The target was a DUF7344 domain-containing protein from Halopelagius.

Target sequence: MAAKEGGNWFDGAFGDYFAVLGEEHRDAVVEILADEGSSVGLSELAERVAAETRGVSLDGLPASDVERVELSLHHNHLPKLDEAGVVAYASGEKHVAPTDDTEAADDLVGSDHPFSTV

Starting antibody Fv, numbered sequentially along each chain: VH: QVQLVESGPGLVQPSQSLSITCTVSGFSLSRSHIHWVRQSPGKGLEWLGVIFRDGKTYYNAAFISRLSITKDNSKSQVFFKMNSLQPNDTAVYYCDRESRILFASVYWGQGTLVTVSA VL: DVLMTQSPLSLPVSLGDQASISCRSSQTLVNSYGNIFFEWYLQKPGQSPKLLIYKVSKQLYGVPDRFSGSGSGTDFTLKISRVEAEDLGVYYCFQRIKSSATFGGGTKLEIK

Modelled complex:
Amino acid sequence: MAAKEGGNWFDGAFGDYFAVLGEEHRDAVVEILADEGSSVGLSELAERVAAETRGVSLDGLPASDVERVELSLHHNHLPKLDEAGVVAYASGEKHVAPTDDTEAADDLVGSDHPFSTV
Amino acid sequence: QVQLVESGPGLVQPSQSLSITCTVSGFSLSRSHIHWVRQSPGKGLEWLGVIFRDGKTYYNAAFISRLSITKDNSKSQVFFKMNSLQPNDTAVYYCDRESRILFASVYWGQGTLVTVSA
Amino acid sequence: DVLMTQSPLSLPVSLGDQASISCRSSQTLVNSYGNIFFEWYLQKPGQSPKLLIYKVSKQLYGVPDRFSGSGSGTDFTLKISRVEAEDLGVYYCFQRIKSSATFGGGTKLEIK
Repeated sequence: MAAKEGGNWFDGAFGDYFAVLGEEHRDAVVEILADEGSSVGLSELAERVAAETRGVSLDGLPASDVERVELSLHHNHLPKLDEAGVVAYASGEKHVAPTDDTEAADDLVGSDHPFSTV
Repeated sequence: QVQLVESGPGLVQPSQSLSITCTVSGFSLSRSHIHWVRQSPGKGLEWLGVIFRDGKTYYNAAFISRLSITKDNSKSQVFFKMNSLQPNDTAVYYCDRESRILFASVYWGQGTLVTVSA
Repeated sequence: DVLMTQSPLSLPVSLGDQASISCRSSQTLVNSYGNIFFEWYLQKPGQSPKLLIYKVSKQLYGVPDRFSGSGSGTDFTLKISRVEAEDLGVYYCFQRIKSSATFGGGTKLEIK
């Protein structure tokens, strides 16, 4: 990954997405919201993120693992995604919604994918 | 709950075509990459091909002349077609969903046995 | 195409033994971002393959700590520190790199 000095909007657009994508929890959030297309509560999102990042069904997860994911989403990952405009996090109400940028970010999830033609 | 289910003919006559349908649920097919794998007593596991979320396909070179993978996102179905079957094509055929988070085949169907009569 | 050669083809063990399975690729498996896409699967009779290890050394959640993956370049190894009855079956290495994917030939882990 390389950012070249040039137009500010090129550096800003790719830099914002690359700053928040490529991490398993944030990538899972983007995938889930792009698929859902509407707001998801934090607790439900944490369950789905925990399942996706671990590659198991929710039934196979201890409640303590889901709680740890929820805390990391609330304090770390959702604020970062919100700041980048990739999601809209209503932290007081604990709901997360897709934005106009969520679909574009989802297209970049896995851009280092082994079948990529980069 | 992520689920994939293969449905195939069971028995195929030599030189005929094989058609298998993979019906998926619990995730969006339009956002997913679906692989096909078979297992035979003589060769173990063999990767056959993949259809990407955007519909692009890649095939194992040994099968490319007789294999076609297509899908219908609105039906949540992936279609596997292989021509000119011979007895050594007898195998259990699997579809699997690649995790876009882990870049690995985590979610598998139960497989469908296809026997090519001698 | 990338050839994946596993060794041994059959590995008889006693329960509690350490087991080591080798896989050699015909070319390096690094993509343009520096990631290595190499996986280990276990298949038991009558079951779908199960992912154990991805990206060379990362254990899938729920896989016991006695499984470890390692390797670089073209040489990769799966180790099982203390074999248990549930570990018996056929192990496959697998690569996925730029529109190509290949399983190794398999290693049957079985009781002596």

All structures and binding effects described here were computed, not measured, and remain predictions however plausible they seem.

The first variant combined heavy-chain L102K with light-chain Y33F and Y61D. Leu102 had grazed the target around Glu24 and Thr53, Tyr33 had rested on target Asp112, and Tyr61 had covered target Arg54, Val56 and Leu61 while hydrogen bonding to Asp65. Predicted affinity fell, and the starting design remained the baseline. Lys102 gained a salt bridge to target Glu24 and Phe33 stayed on Asp112, but Asp61 reached only Thr53 and Arg54. Losing the ring's broad contact may have outweighed the new charge pair.

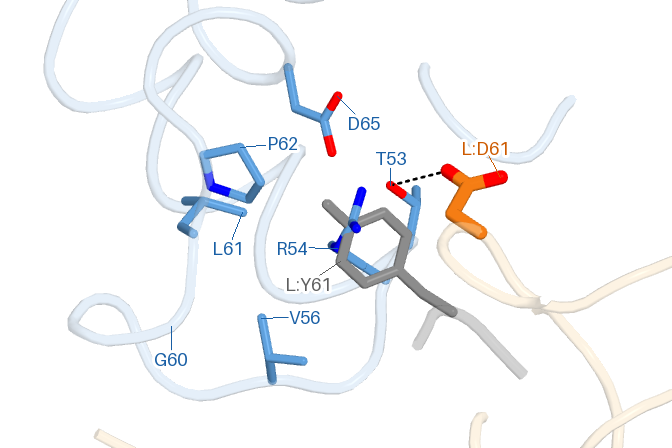
Light-chain Y61D near target Thr53, Arg54, Val56, Leu61 and Asp65, with the old side chain gray, the new one orange and the target's residues blue. In every panel, a dashed line is a polar contact in that particular model; the text follows the consensus of the predictions, so the two can differ.

Heavy-chain L102H came next, with light-chain Y33R and R96W. Leu102 had been at the fringe of the interface, Tyr33 on target Asp112, and Arg96 against target Pro114. Predicted binding was essentially unchanged, so the baseline stood. His102 hydrogen bonded to the target's Thr53 backbone, Arg33 paired with Asp112, and Trp96 spread across His113, Pro114 and Phe115. Losses elsewhere, including the salt bridge from heavy-chain Arg53 to target Asp107, may have offset these gains.

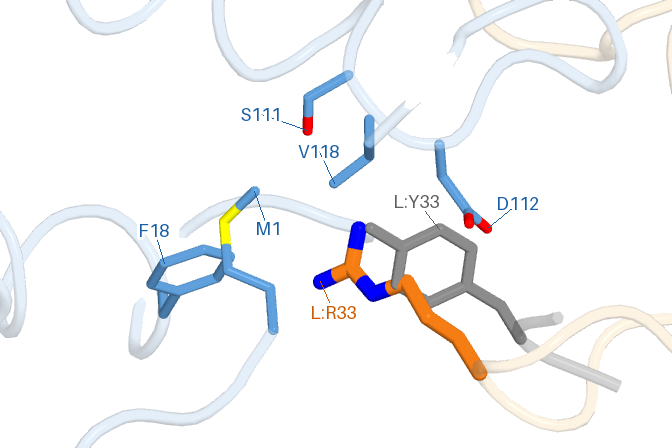
Light-chain Y33R beside target Ser111, Asp112 and Val118.

Three serines were then replaced by heavy-chain S99N and light-chain S99H and S100T. The heavy-chain serine, in CDR-H3, had only brushed target Glu52, and the CDR-L3 pair had lain loosely near target Phe115. Predicted affinity rose, and this variant became the baseline. Asn99 hydrogen bonded to the backbone of Glu52. His99 bonded to the backbone of Phe115 and lay against that residue and Thr117, while Thr100 remained peripheral. The longer polar side chains probably bridged gaps that serine could not.

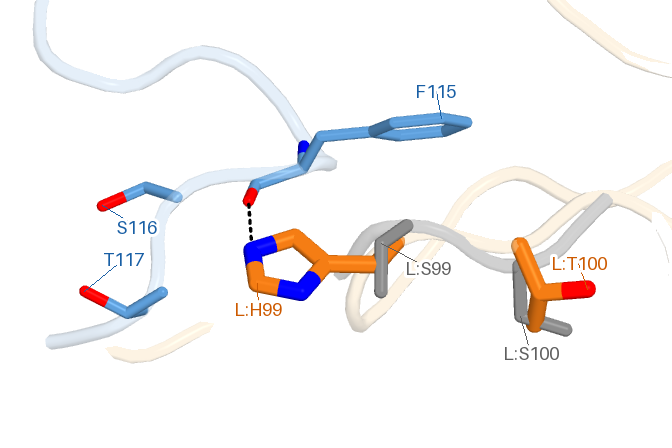
Light-chain S99H and S100T beside target Phe115, Ser116 and Thr117.

Heavy-chain Y58L was tested with light-chain N31G and A101L. Tyr58 had leaned on target Phe115, Ala101 had just reached it, and Asn31 had skimmed target Asp112 to Pro114. The combination was predicted to be deleterious and was dropped. Both leucines met Phe115, but heavy-chain Trp47 and Val50 lost it, and Gly31 made no lasting contact. A bulkier residue at light-chain 101 may have pushed the target's ring out of its pocket.

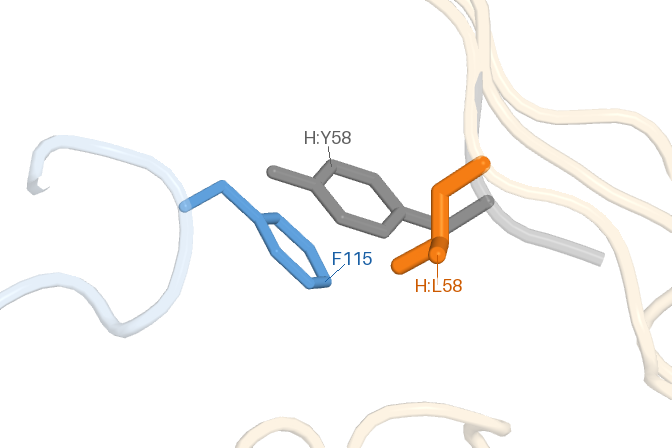
Heavy-chain Y58L next to target Phe115.

The next variant carried heavy-chain F52Q and L102N and light-chain Y61Q. Phe52 had contacted target His113 and Phe115, Leu102 had made only glancing contacts, and Tyr61 had spanned target Arg54, Val56, Leu61 and Asp65. Predicted binding was sharply reduced, and the baseline was kept. The complex could not be modelled reliably, so no new contacts could be assigned. Exchanging aromatic rings for amides in separate parts of the interface was a plausible cause.

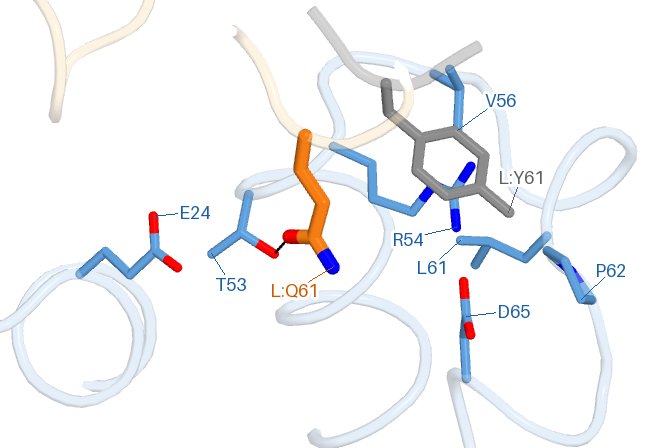
Light-chain Y61Q with target Arg54, Val56, Leu61 and Asp65.

Heavy-chain R31I was combined with light-chain F37H and Y61V. Arg31, in CDR-H1, had lain along target Ala34 and Asp35 and formed salt bridges with Glu103 and Asp106. Phe37 had touched target Pro114, and Tyr61 had held its patch around target Val56. This set was predicted to be highly damaging and was discarded. Ile31 touched target Glu31 and Asp35 but could not pair with their charges, His37 kept Pro114, and Val61 retained only Arg54. The lost salt bridges and the shorter reach of valine probably both mattered.

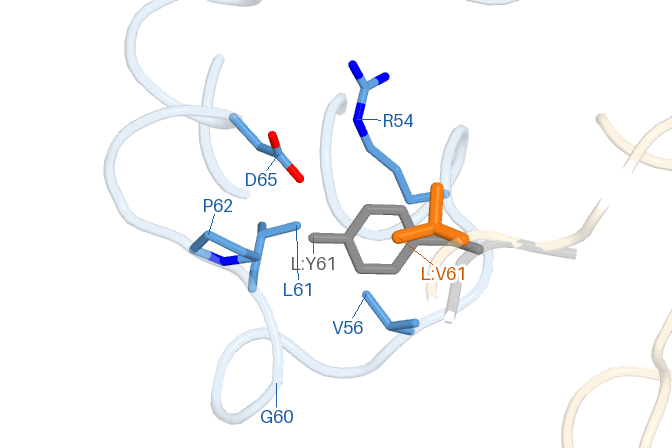
Light-chain Y61V near target Arg54, Val56, Leu61 and Asp65.

Heavy-chain V50T and Y107P followed, together with light-chain Y33F. Val50 had lined the pocket for target Phe115, Tyr107 had hydrogen bonded to the target backbone at Val56 and Ser57, and Tyr33 had touched target Ser111, Asp112 and Val118. The variant was far inferior by the score, leaving the baseline in place. No dependable binding geometry emerged. Proline could not have made the tyrosine's hydrogen bonds and may have distorted CDR-H3, while threonine put a hydroxyl into a nonpolar site.

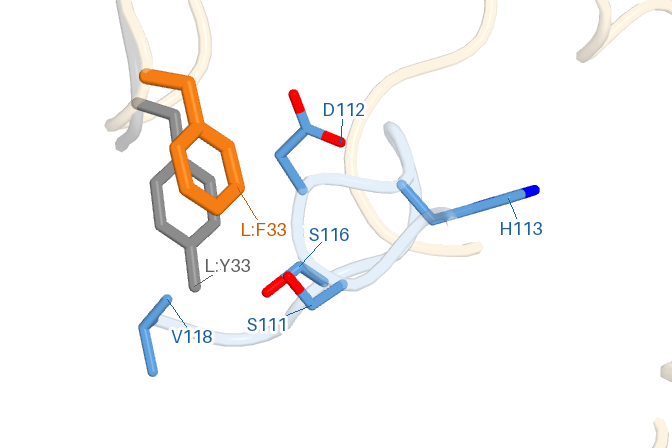
Light-chain Y33F, laid onto the baseline's pose, near target Ser111, Asp112 and Val118.

Another variant joined heavy-chain F52I to light-chain K58N and H99N. Phe52 had sat against target His113 and Phe115, Lys58 had been marginally near target Glu24, and His99 had engaged target Phe115 and Thr117. The edits were predicted to be neutral and were not carried forward. Ile52 scarcely reached Phe115 and Asn58 had no stable contact, but light-chain Asn99 stayed on Phe115 and bonded to the backbone of Pro114 and Ser116. Heavy-chain His33 and His35 picked up target His113 and Phe115, respectively, perhaps compensating for the missing ring.

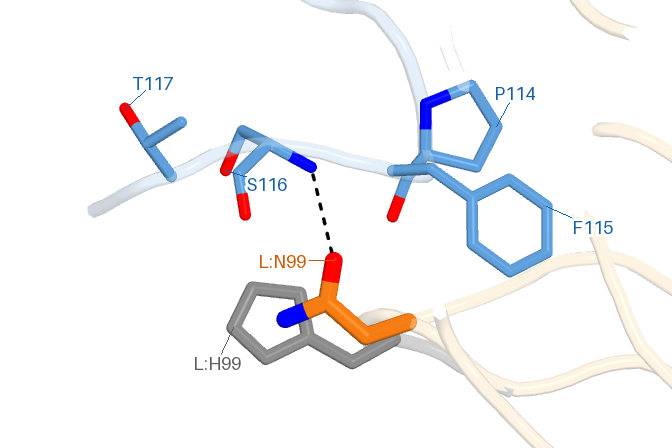
Light-chain H99N alongside target Pro114, Phe115, Ser116 and Thr117.

Heavy-chain K56V and F103G were then made with light-chain I97H. Lys56 had had no persistent contact, Phe103 had pressed on target Gly110, Asp112 and Pro114, and Ile97 had grazed target Pro114 and Phe115. Predicted binding was improved, making this the new baseline. The new residues themselves contributed little contact: Val56 remained free, Gly103 brushed target His113, and His97 brushed Pro114. However, heavy-chain His33 and His35 now engaged Phe115, while heavy-chain Tyr58 lost it. Removing the bulky CDR-H3 ring may have let the target's C-terminal loop settle differently, though no edit was tested alone.

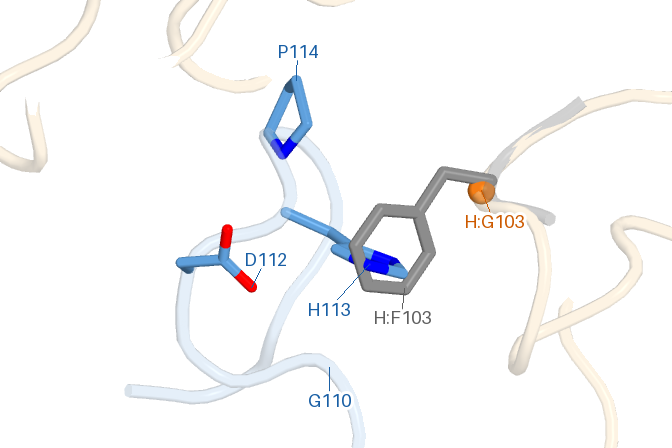
Heavy-chain F103G near target Gly110, Asp112, His113 and Pro114.

The following variant contained heavy-chain R53Y and R97H and light-chain H99K. Arg53 and Arg97 had formed salt bridges with target Asp106 and Glu52, respectively, and His99 had touched target Phe115 and bonded to the backbone on either side. Predicted affinity fell steeply, and the edits were set aside. Neither Tyr53 nor heavy-chain His97 held the target, Lys99 lost the Ser116 bond, and the binding geometry shifted. Heavy-chain Arg31 also let go of target Glu103. The arginines had probably helped anchor the antibody on this acidic surface.

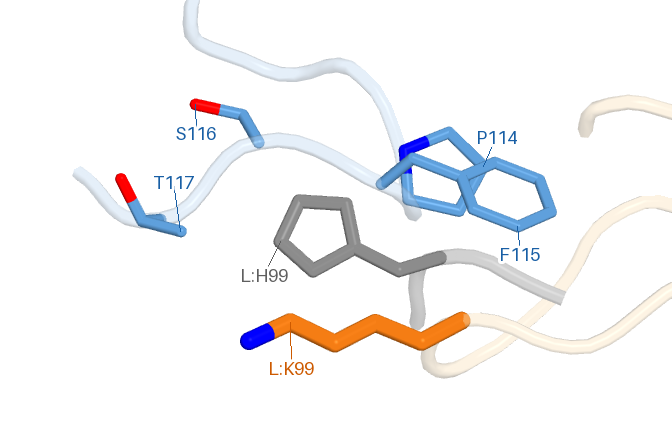
Light-chain H99K beside target Pro114, Phe115, Ser116 and Thr117.

Heavy-chain S28H was tried with light-chain L60E and K98L. Ser28 had hydrogen bonded to target Asp35, whereas Leu60 had lightly touched target Arg54 and Gly55, and Lys98 target Pro114. Predicted binding was reduced, so the baseline did not change. His28 rested against Asp35 without the hydrogen bond, and Glu60 and Leu98 stayed marginal. The missing hydroxyl may have contributed, as may the less favorable charge balance toward an acidic target.

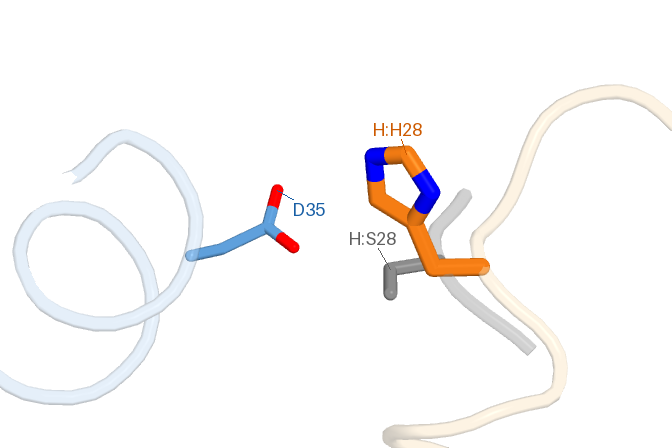
Heavy-chain S28H next to target Asp35.

Next came R31K, H35V and Y107W, all heavy-chain edits. Arg31 had touched target Ala34 and Asp35 and paired with Glu103 and Asp106, His35 had contacted target Phe115, and Tyr107 had lain on target Val56 and bonded to its backbone. Together they were predicted to be strongly deleterious and were not kept. Lys31 preserved the salt bridges but lost Ala34, Val35 no longer reached Phe115, and Trp107 met only Gly55. With the charge pairs intact, the emptier Phe115 pocket and the lost tyrosine hydrogen bond seemed likelier causes.

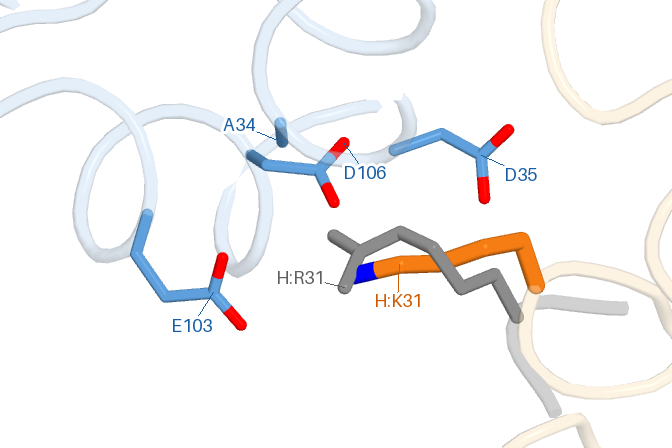
Heavy-chain R31K among target Ala34, Asp35, Glu103 and Asp106.

Heavy-chain L102E was paired with light-chain Y33F and Y61V. Leu102 had lain loosely near target Glu24, Glu52 and Thr53, Tyr33 on target Asp112, and Tyr61 across target Arg54, Val56, Leu61 and Asp65. Predicted affinity dropped sharply, and the baseline held. The modelled complex was too uncertain to yield contacts. A glutamate at 102 would have faced the target's own glutamates, and valine would again have been too short to replace Tyr61.

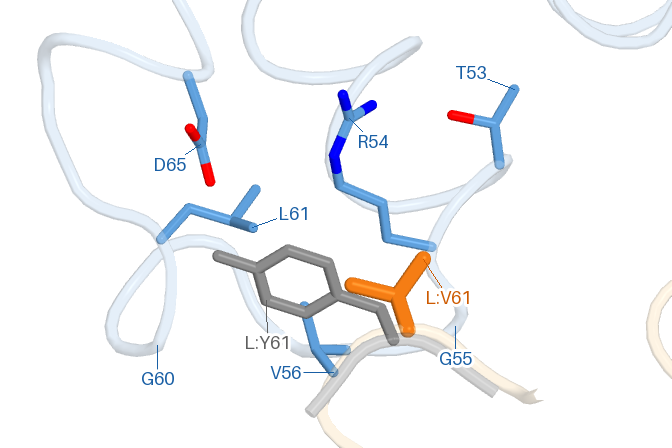
Light-chain Y61V, laid onto the baseline's pose, near target Arg54, Val56, Leu61 and Asp65.

Heavy-chain S28T was introduced with light-chain Y33F and R96A. Ser28 had bonded to target Asp35, Tyr33 had rested on target Asp112, and Arg96 had touched target Pro114 and Phe115. This variant was superior by the score and became the baseline. Thr28, Phe33 and Ala96 each kept the same partners, while heavy-chain His33 stopped lying against Phe115, so the contacts did not explain the gain. Y33F had also appeared in unfavorable variants, which suggested that its companion edits had been responsible there.

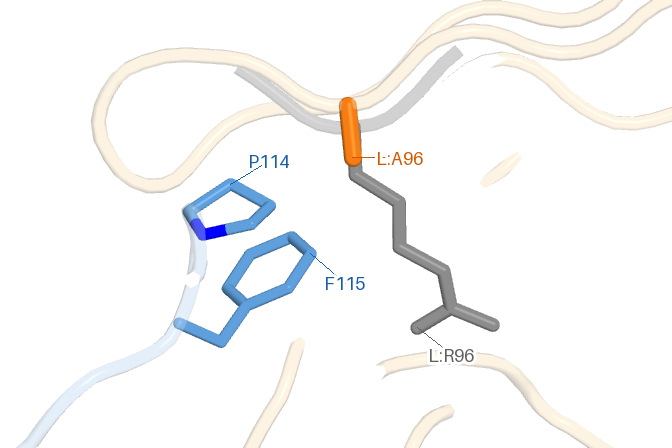
Light-chain R96A beside target Pro114 and Phe115.

Heavy-chain R31D and Y107M were combined with light-chain F33M. Arg31 had paired with target Glu103 and Asp106, Tyr107 had touched target Gly55 and bonded to the Val56 backbone, and Phe33 had lain on target Asp112. Predicted binding was greatly reduced, and the baseline was retained. Asp31 sat close to the like charge of target Asp35, and neighboring heavy-chain Thr28 lost its bond to that residue. Met107 only skimmed Gly55, while Met33 kept Asp112. Repulsion in place of attraction probably compounded the loss of the tyrosine.

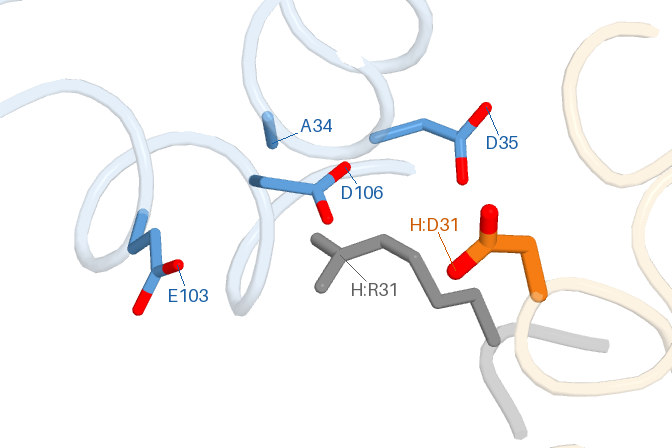
Heavy-chain R31D among target Ala34, Asp35, Glu103 and Asp106.

The best design carried heavy-chain S28T, K56V, S99N and F103G and light-chain Y33F, R96A, I97H, S99H and S100T. Its predicted binding was greatly improved over the start, and its interface was modelled with confidence.

Final sequence: VH: QVQLVESGPGLVQPSQSLSITCTVSGFTLSRSHIHWVRQSPGKGLEWLGVIFRDGVTYYNAAFISRLSITKDNSKSQVFFKMNSLQPNDTAVYYCDRENRILGASVYWGQGTLVTVSA VL: DVLMTQSPLSLPVSLGDQASISCRSSQTLVNSFGNIFFEWYLQKPGQSPKLLIYKVSKQLYGVPDRFSGSGSGTDFTLKISRVEAEDLGVYYCFQAHKHTATFGGGTKLEIK

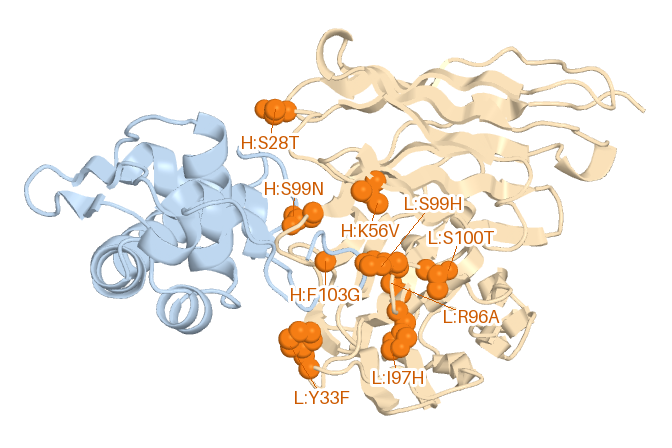
The whole final complex, with the target pale blue, the binder pale orange and the side chains that differ from the start as orange spheres.

Because edits always came in groups, the lessons for single positions were inferences. Against the target's acidic face, the predictions favored heavy-chain arginines: Arg31 for Glu103 and Asp106, Arg53 for Asp106, Arg97 for Glu52, and the never-edited Arg100 for Glu31 and Asp106. A small hydroxyl side chain at heavy-chain 28 suited target Asp35, and heavy-chain Asn99 reached the Glu52 backbone.

Around target Pro114 and Phe115, they favored a snug, largely nonpolar pocket of heavy-chain His35, Trp47, Val50 and Phe52 with light-chain Phe37, Ala96 and Ala101. Histidine or asparagine at light-chain 99 could bond to the target's backbone, and heavy-chain 103 needed no ring. At the target's stretch from Arg54 to Asp65, they favored tyrosines at light-chain 61 and heavy-chain 107, each offering both a ring and a hydroxyl; every variant that replaced either had lower predicted affinity. The changes to avoid were removing those tyrosines or the salt-bridging arginines, placing acidic residues opposite the target's carboxylates, and crowding or hollowing out the Phe115 pocket.